# Nanobody swaps against the CheW-like domain of CheA

The target was the CheW-like domain of CheA, the chemotaxis histidine kinase of Salmonella typhimurium.

Target sequence: ILDGMSVRVAGEVFILPLNAVMESLQPREEDLHPLAGGERVLEVRGEYLPLVELWKVFDVDGAKTEATQGIVVILQSAGRRYALLVDQLIGQHQVVVKNLESNYRKVPGISAATILGDGSVALIVDVSALQGLNRE

Starting nanobody: QVQLQESGGGLVQAGGSLRLSCAASGFSFSGSYRGWYRQAPGKEREFVAAIAIGDITLYADSVKGRFTISRDNAKNTVYLQMNSLKPEDTAVYYCAARDSGSSGGPGYWGQGTQVTVSS

Predicted structure:
């Protein structure tokens, strides 16, 4: 059983472990600052957090690519903080990871795959791994 | 608008095989979740198999090792290869999809295709 926050990127549902979630906010254009290489940081109360765009990490078509149109979830893992861009927050709930056959391990950044109570597929994110994947 | 069309159902002897197809139109295939569900008479619809980003696949316990989900992005089609069929696999099989506009669960469903497995 995992306490998680479900989020949406296009047609995909991802689960963030709730213990890694600090807060969520809608980013403003004035708080987004570009870095070399096309990466950006998000300014939050005087701190600059790396922006991880989940649609880029998993190459998801149909996502909201404009950061100000989506939602940022501030994550903390292994003593590091970063901002994760998703399309929408769905909700918080406990996730029972059933004994399902899945090959999720072949995709870096995914720690499990499961079926939610409404019958939909959800992918549980390895939050400690995501920041490294954002670089390519 | 999204449309899903199943095909490939029919009558088959126990131990036999069928391959279901689900052709989609009206959205980009690579950005959408696609799954197969089934409903037997008098029972609730149940999950069978799904394919998600990165070709991650999931299978219900009842079909693992016998069914294989796959997709062909160029044809915008998802397949379900069903081997070693049993009478308990008899059901209407539905293809379902979710895109960026769906609020919860699979938001789009096909009309269904009947699979009947005789002993």
């Amino acid at each position: 059983i995992l306490d998680g926050m479900s989020v949406r990127v296009a047609g995909e549902v991802f689960i963030l472990p709730l213990n890694a979630v600090m807060e969520s906010l809608q980013p403003r254009e004035e708080d987004l600052h570009p870095l070399a290489g096309g990466e950006r940081v998000l300014e939050v109360r005087g701190e600059y957090l790396p922006l991880v765009e989940l649609w880029k990490v998993f190459d998801v078509d149909g996502a909201k690519t404009e950061a100000t149109q989506g939602i940022v979830v501030i994550l903390q893992s292994a003593g590091r903080r970063y901002a994760l861009l998703v399309d929408q927050l769905i909700g918080q709930h406990q996730v029972v990871v059933k004994n399902l056959e899945s090959n999720y391990r072949k995709v870096p950044g995914i720690s499990a795959a499961t079926i939610l109570g409404d019958g939909s597929v959800a992918l549980i994110v390895d939050v400690s791994a995501l920041q490294g994947l954002n670089r390519e | 608008q999204v449309q899903l069309q199943e095909s490939g159902g029919g009558l088959v002897q126990a131990g036999g095989s069928l391959r279901l197809s689900c052709a989609a139109s009206g959205f980009s295939f690579s950005g959408s979740y696609r799954g197969w569900y089934r409903q037997a008479p008098g029972k609730e619809r149940e999950f069978v198999a799904a394919i998600a980003i990165g070709d991650i696949t999931l299978y219900a316990d009842s079909v693992k090792g016998r069914f294989t989900i796959s997709r062909d992005n160029a044809k915008n089609t998802v397949y379900l290869q069903m081997n070693s069929l049993k009478p308990e696999d008899t059901a209407v099989y539905y293809c379902a999809a979710r895109d960026s506009g769906s609020s919860g669960g699979p938001g789009y469903w096909g009309q269904g295709t009947q699979v009947t497995v005789s002993s």

The site on CheA combined hydrophobic side chains, including Phe58, Val121 and Leu123, with polar stretches around Glu12 and Asn103. Numbering is sequential along each chain and follows no antibody scheme. All structures and binding effects were model predictions, and experiments might show something different.

## 1. G31N

Binder Gly31, in CDR1, grazed target Gly11 and Asp61. Carrying G31N, the binder was predicted to bind as before. Asn31 met target Val60 and hydrogen-bonded to the Asp61 backbone, perhaps only repaying the cost of shedding water. The start remained the incumbent, the best design so far.

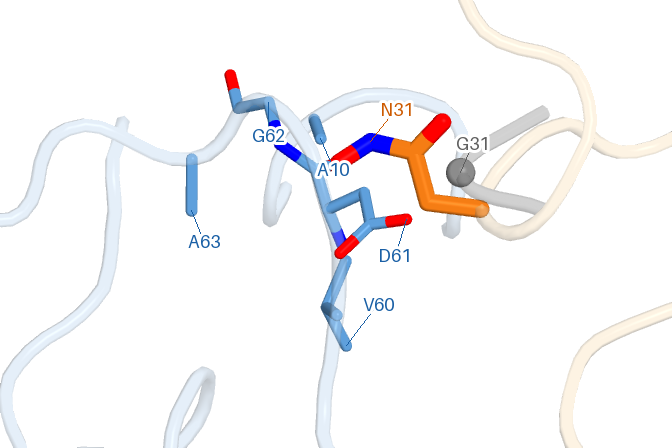
G31N near target Val60 and Asp61, with the old side chain gray, the new one orange and target residues blue. The close-ups each come from a single predicted structure, whose polar contacts are dashed; a bond that most other predictions lack is treated as absent in the text.

## 2. S103G

Binder Ser103, in CDR3, had no steady partner. Per the model, S103G probably did not alter affinity, and it was set aside. Gly103 only brushed target Arg8, Val13 and Ile90, suggesting a peripheral position.

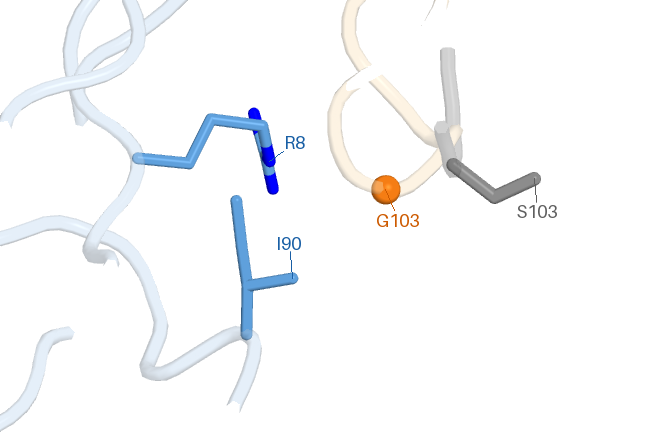
S103G near target Arg8 and Ile90.

## 3. D55G

Binder Asp55, in CDR2, hydrogen-bonded through its backbone to target Lys106. Once D55G was in the sequence, predicted affinity was lower, and the swap was dropped. Gly55 kept that bond, but binder Ile53 and Gly54 lost their backbone bonds to CheA, possibly because glycine loosened the loop.

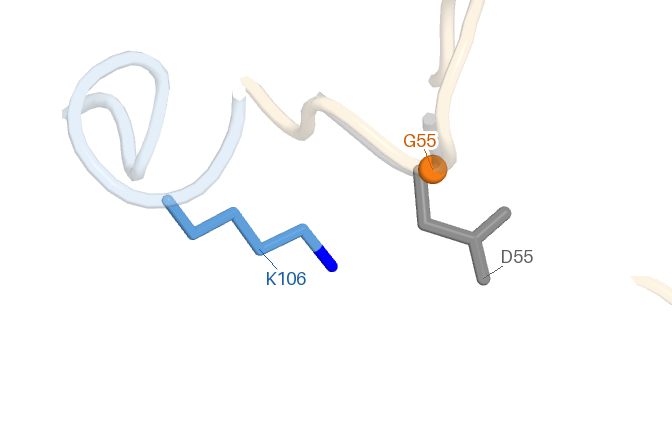
D55G beside target Lys106.

## 4. S100A

Binder Ser100, in CDR3, rested against target Ala10. Following S100A, the binder was expected to bind slightly less tightly, so the incumbent stayed. Ala100 made a backbone hydrogen bond to target Arg8, but binder Arg98 lost its hold on target Gly11, which may have outweighed the gain.

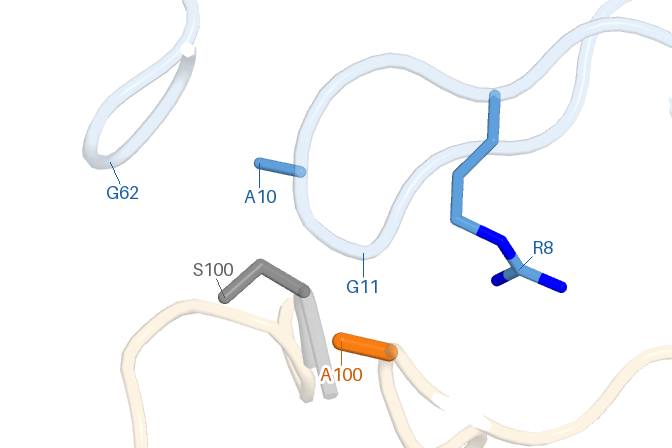
S100A near target Arg8, Ala10 and Gly11.

## 5. S103G, P106L

In CDR3, Ser103 lacked a steady contact and Pro106 lay against target Ser120. On this prediction, the pair made binding stronger, and it became the incumbent.

Leu106 stayed against target Ser120, while Gly103 skimmed the surface. Binder Tyr33 gained contact with that serine and a hydrogen bond to the target Val121 backbone. Since S103G alone had been neutral, replacing the rigid proline plausibly let the interface settle, although the swaps may have cooperated.

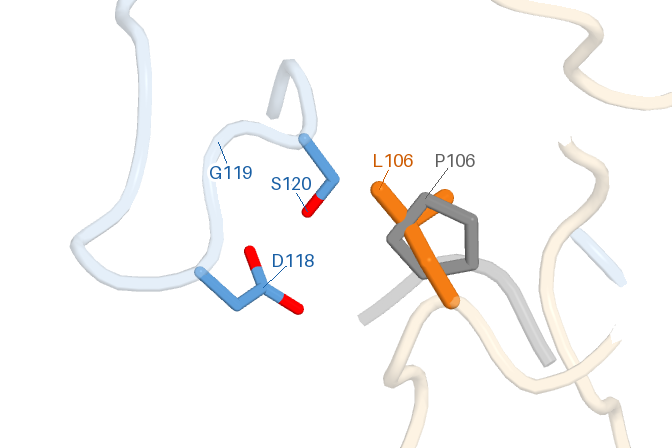
P106L beside target Asp118, Gly119 and Ser120.

## 6. L58V

Binder Leu58, in CDR2, touched target Leu100, Ser102 and Val121. With L58V, the binder was predicted to bind more readily, and the swap was carried forward.

Val58 retained target Leu100 and Val121. Binder Ala50 now reached Val121 too, and Thr57 regained a hydrogen bond to target Asn103. In this background, a shorter hydrophobic side chain may have let its neighbors sit closer.

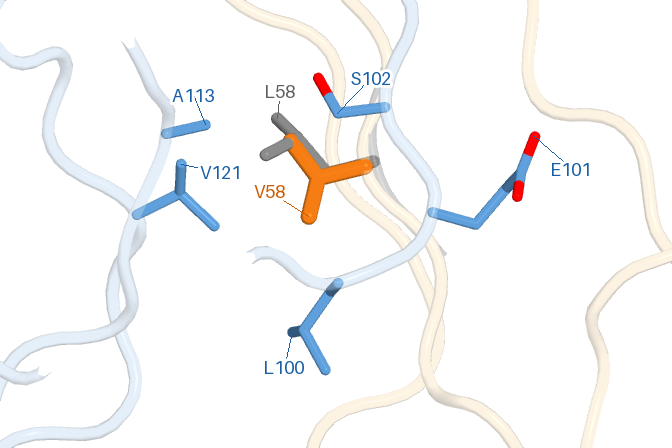
L58V among target Leu100, Ser102 and Val121.

## 7. G31N, D55G, V58L, S100G

Binder Gly31 grazed target Glu12, and Asp55 grazed target Asn103 and Lys106. Binder Val58 touched target Leu100 and Val121, while Ser100 engaged target Arg8 and Ala10. The model suggested that these swaps left affinity about the same, and none was kept.

Asn31 bonded to the backbones of target Asp59 and Asp61, Gly55 bonded to target Asn103, and Leu58 added target Ser102. Gly100 lost target Ala10. Gains and losses may have cancelled.

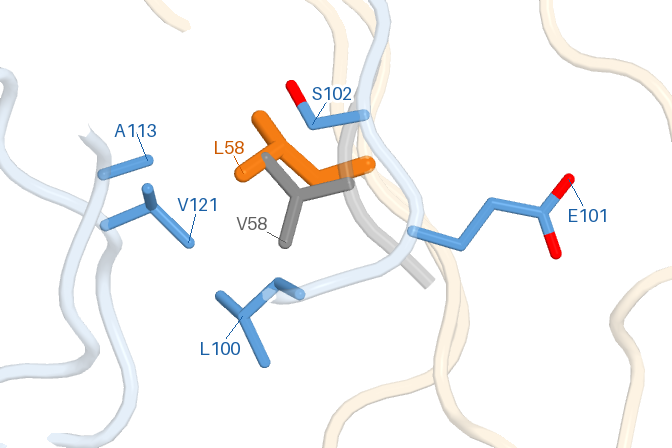
V58L among target Leu100, Ser102 and Val121.

## 8. G54I, D55G, V58L, D99T

In CDR2, the Gly54 backbone bonded to target Lys106, Asp55 made glancing contacts, and Val58 met target Leu100 and Val121. Asp99 in CDR3 had no steady partner. With these swaps in place, computed affinity was essentially unchanged, and the incumbent stayed.

Ile54 nestled against target Phe58, Ile110 and Leu123 and made a backbone bond to Glu12. Leu58 added target Ser102 and Ala113, while binder Gly55 and Thr99 hardly engaged. The added hydrophobic burial may have offset Gly55 and Leu58, each less favored in earlier single swaps.

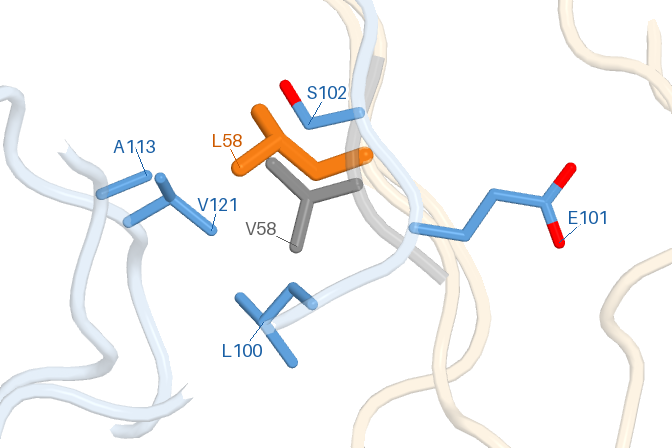
V58L near target Leu100, Ala113 and Val121.

## 9. G54F, V58N, G103T, L106I

Binder Gly54 bonded to target Lys106, and Val58 covered target Leu100 and Val121. In CDR3, Gly103 skimmed the surface around target Ile90, and Leu106 met target Ser120. Following these swaps, the binder was expected to bind far less tightly, and the set was discarded.

Phe54 met target Phe58 and Val107, Thr103 stayed peripheral, and Ile106 added target Asp118. Asn58 left its hydrophobic partners for target Lys98. A polar amide probably suited that patch poorly, though this step did not isolate it.

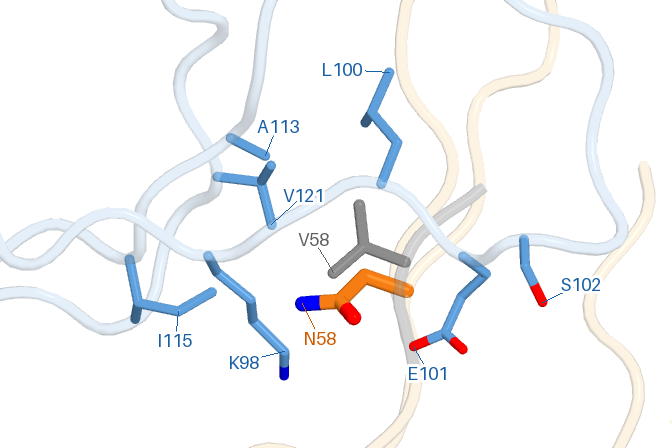
V58N near target Lys98, Leu100 and Val121.

## 10. S100Q, G104K

Binder Ser100 engaged target Arg8 and Ala10, while Gly104 brushed target Arg8, Val13, Asp118 and Ser120. As predicted here, the pair made binding no different, and it was not kept. Gln100 preserved the backbone bond to target Arg8 and added Gly11, but binder Lys104 found no steady partner. The longer side chains probably remained largely in solvent.

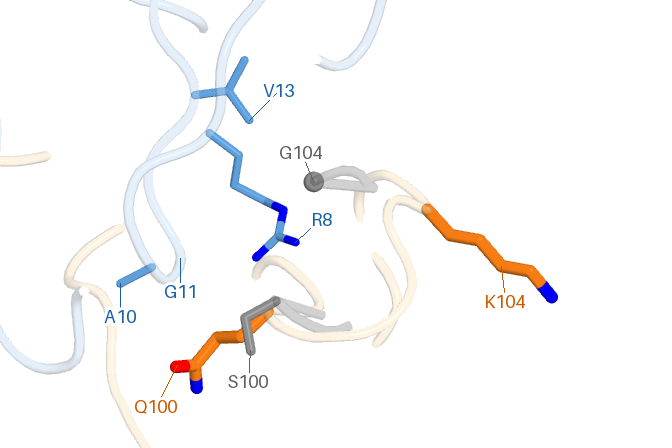
S100Q and G104K near target Arg8, Ala10, Gly11 and Val13.

## 11. G103T

Binder Gly103 lightly touched target Arg8, Gln88 and Ile90. Bearing G103T, the binder was modelled to bind as before, leaving the incumbent in place. Thr103 only grazed target Ile90, consistent with a tolerant position at the rim.

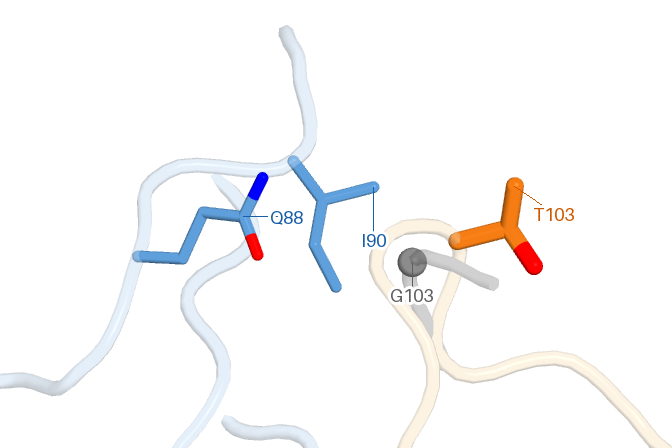
G103T near target Gln88 and Ile90.

## 12. F29R, Y33M, V58F, S100W

In CDR1, Phe29 lay against target Asp61 and Gly62, and Tyr33 engaged target Glu12, Ser120 and Val121. Binder Val58 met target Leu100 and Val121, and Ser100 met target Arg8 and Ala10. Per the model, these swaps probably lowered affinity sharply, and they were dropped.

Binder Arg29 and Trp100 kept their predecessors' partners, but Met33 lacked tyrosine's hydrogen bond to the target Val121 backbone. The binder's new Phe58 spread to target Glu101, Ala113 and Leu123, while binder Phe47 and Ala50 lost target Val121. Crowding by the ring and the missing hydroxyl were both plausible causes.

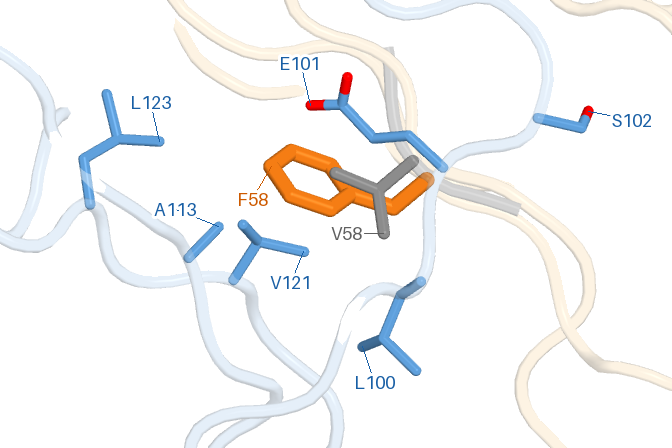
V58F among target Leu100, Ala113, Val121 and Leu123.

## 13. D55W, I56L, T57N, R98L

Binder Asp55 made only light contacts, whereas Ile56 sat among target Tyr104, Val107, Ile110 and Leu123. Binder Thr57 hydrogen-bonded to target Ser102 and Asn103, and Arg98 in CDR3 to target Ser120 and Val121. Once the swaps were in, predicted affinity was lower, and the incumbent stayed.

Trp55 reached target Phe58 and Val107, but Leu56 retained only target Leu123. Binder Asn57 lost the backbone pairing, and Leu98 simply leaned on target Glu12. The tryptophan probably could not compensate for the lost fit and hydrogen bonds.

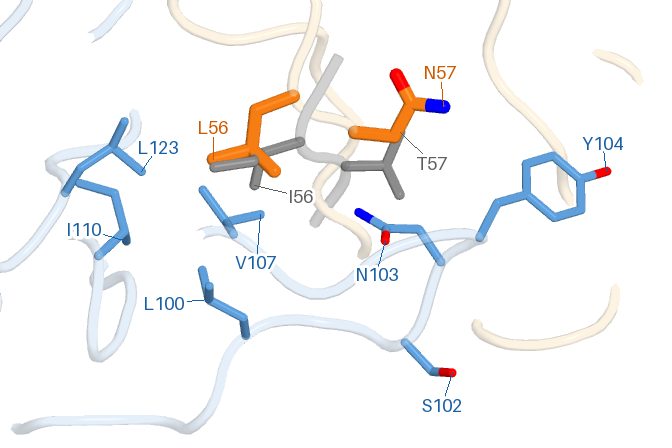
I56L and T57N near target Asn103, Tyr104, Val107 and Leu123.

## 14. I53H, D55Y, I56M, V58Y

In CDR2, Ile53 touched target Glu12, Phe14, Phe58 and Leu123, and Asp55 grazed target Asn103 and Lys106. Binder Ile56 and Val58 covered the patches around target Val107 and Val121. After these swaps, the binder was expected to hold CheA much less tightly, and none was retained.

His53 bonded to target Glu12 and Phe58 but lost Phe14 and Leu123. Binder Tyr55 hardly engaged, Met56 traded target Tyr104 for Leu100, and Tyr58 added target Ala113 and Leu123. As in step 12, an aromatic ring at binder position 58 may have been too bulky, though the other swaps could share the blame.

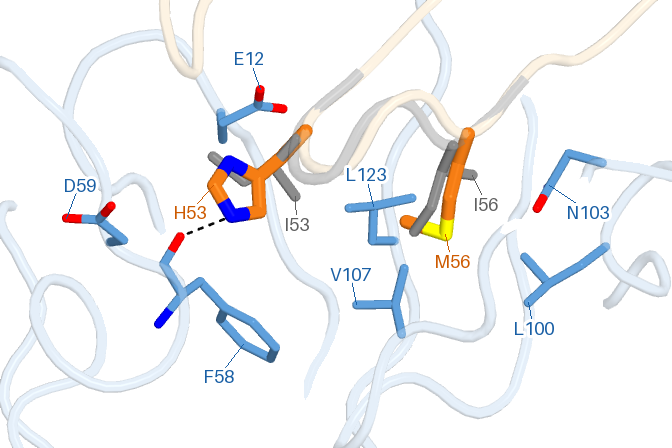
I53H and I56M near target Glu12, Phe58, Val107 and Leu123.

## 15. G54I

Binder Gly54 made a backbone hydrogen bond to target Lys106. On this prediction, G54I alone made binding weaker, and the incumbent stayed. Ile54 gave up that bond and met target Phe58 and Val107, without reaching Glu12, Ile110 or Leu123 as it had in step 8. This placement apparently did not repay the loss.

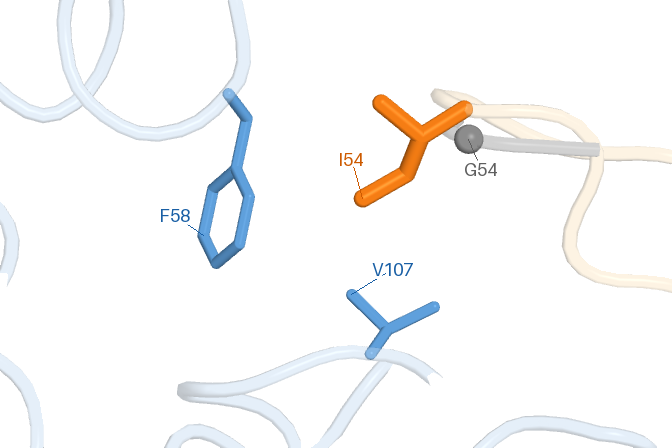
G54I beside target Phe58 and Val107.

## 16. R34M, G54I, D99T, S100A

Binder Arg34 in CDR1 and Asp99 in CDR3 had no steady target contacts. Gly54 bonded to target Lys106, and Ser100 engaged target Arg8 and Ala10. Carrying these swaps, the binder was predicted to bind more readily and became the incumbent.

Ile54 lay against target Phe58, Ile110 and Leu123, with a backbone bond to Glu12. Binder Met34 made no steady contact, Thr99 grazed target Ala10 and Gly11, and Ala100 kept serine's partners. Binder Gly31 gained a backbone pairing with target Gly11.

G54I and S100A had each been unfavorable alone, so context seemed to matter. Ile54 had made these same contacts in step 8, also alongside D99T, hinting that changes in neighboring loops helped seat it. No single swap could be credited.

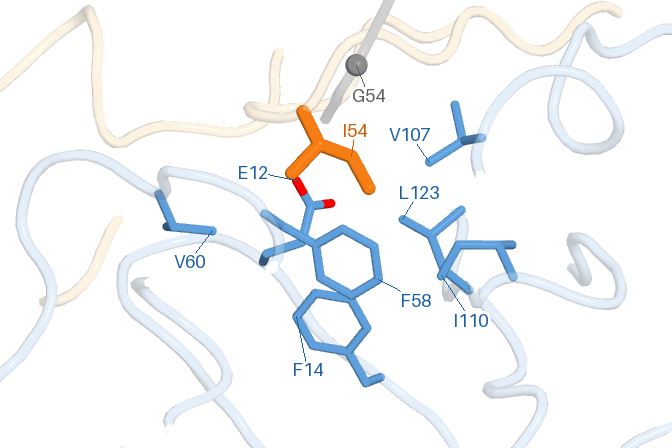
G54I among target Glu12, Phe58, Ile110 and Leu123.

## 17. A52P

Binder Ala52, in CDR2, brushed target Glu12 and Leu123. According to the model, A52P probably did not alter affinity, and it was not kept. Pro52 grazed only target Glu12. Binder Ile54 and Ile56 lost target Ile110, while binder Lys64 gained a salt bridge to target Glu101, perhaps an even trade.

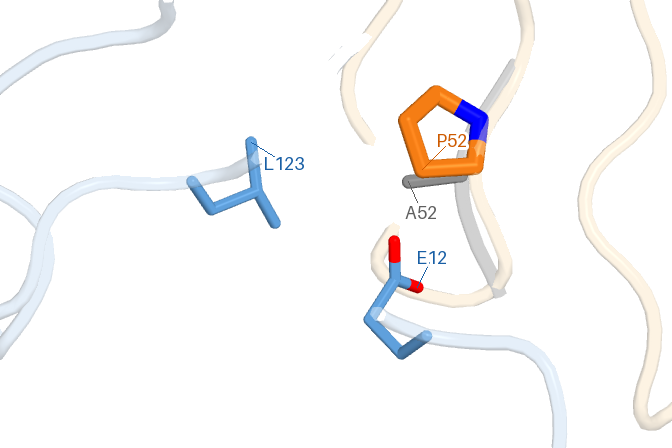
A52P near target Glu12 and Leu123.

## The final design and what the target favored

The best design came from step 16 and was predicted to bind far better than the start. It carried R34M, G54I, L58V, D99T, S100A, S103G and P106L.

Final sequence: QVQLQESGGGLVQAGGSLRLSCAASGFSFSGSYMGWYRQAPGKEREFVAAIAIIDITVYADSVKGRFTISRDNAKNTVYLQMNSLKPEDTAVYYCAARTAGSGGGLGYWGQGTQVTVSS

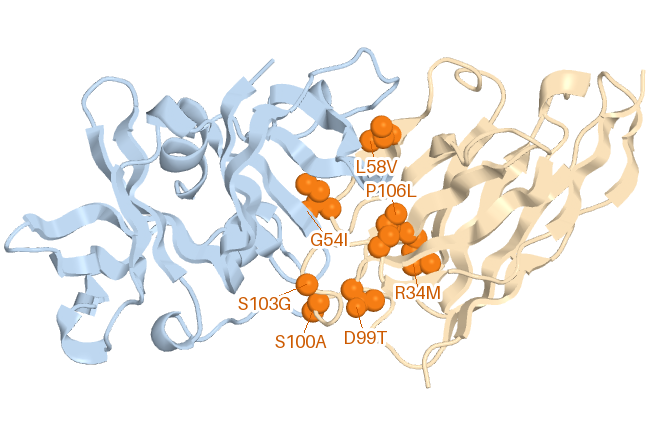
The final complex, with the target pale blue, the binder pale orange and side chains that differ from the start as orange spheres.

The predictions favored a CDR2 with branched aliphatic side chains. Binder Ile53, Ile54 and Ile56 covered the surface spanning target Phe58, Val60, Ile110 and Leu123, although Ile54 was favored only with accompanying swaps. At binder position 58, compact valine best suited target Leu100 and Val121.

Around this core, the favored designs kept the backbones of binder Thr57 and Tyr59 paired with target Asn103 and Glu101. Binder Tyr33 and Arg98 supplied side-chain hydrogen bonds to the target Val121 backbone, Leu106 rested on target Ser120, and framework Tyr37 and Phe47 met target Gly119 and Ile115. Binder positions 31, 103 and 104 tolerated the polar replacements tried, without predicted gain.

The predictions disfavored glycine alone at binder position 55, along with combinations that put an amide or aromatic ring at 58 or removed the hydrogen bonds of Tyr33, Thr57 or Arg98. Overall, they favored side chains that fitted the hydrophobic surface while leaving the surrounding hydrogen bonds intact.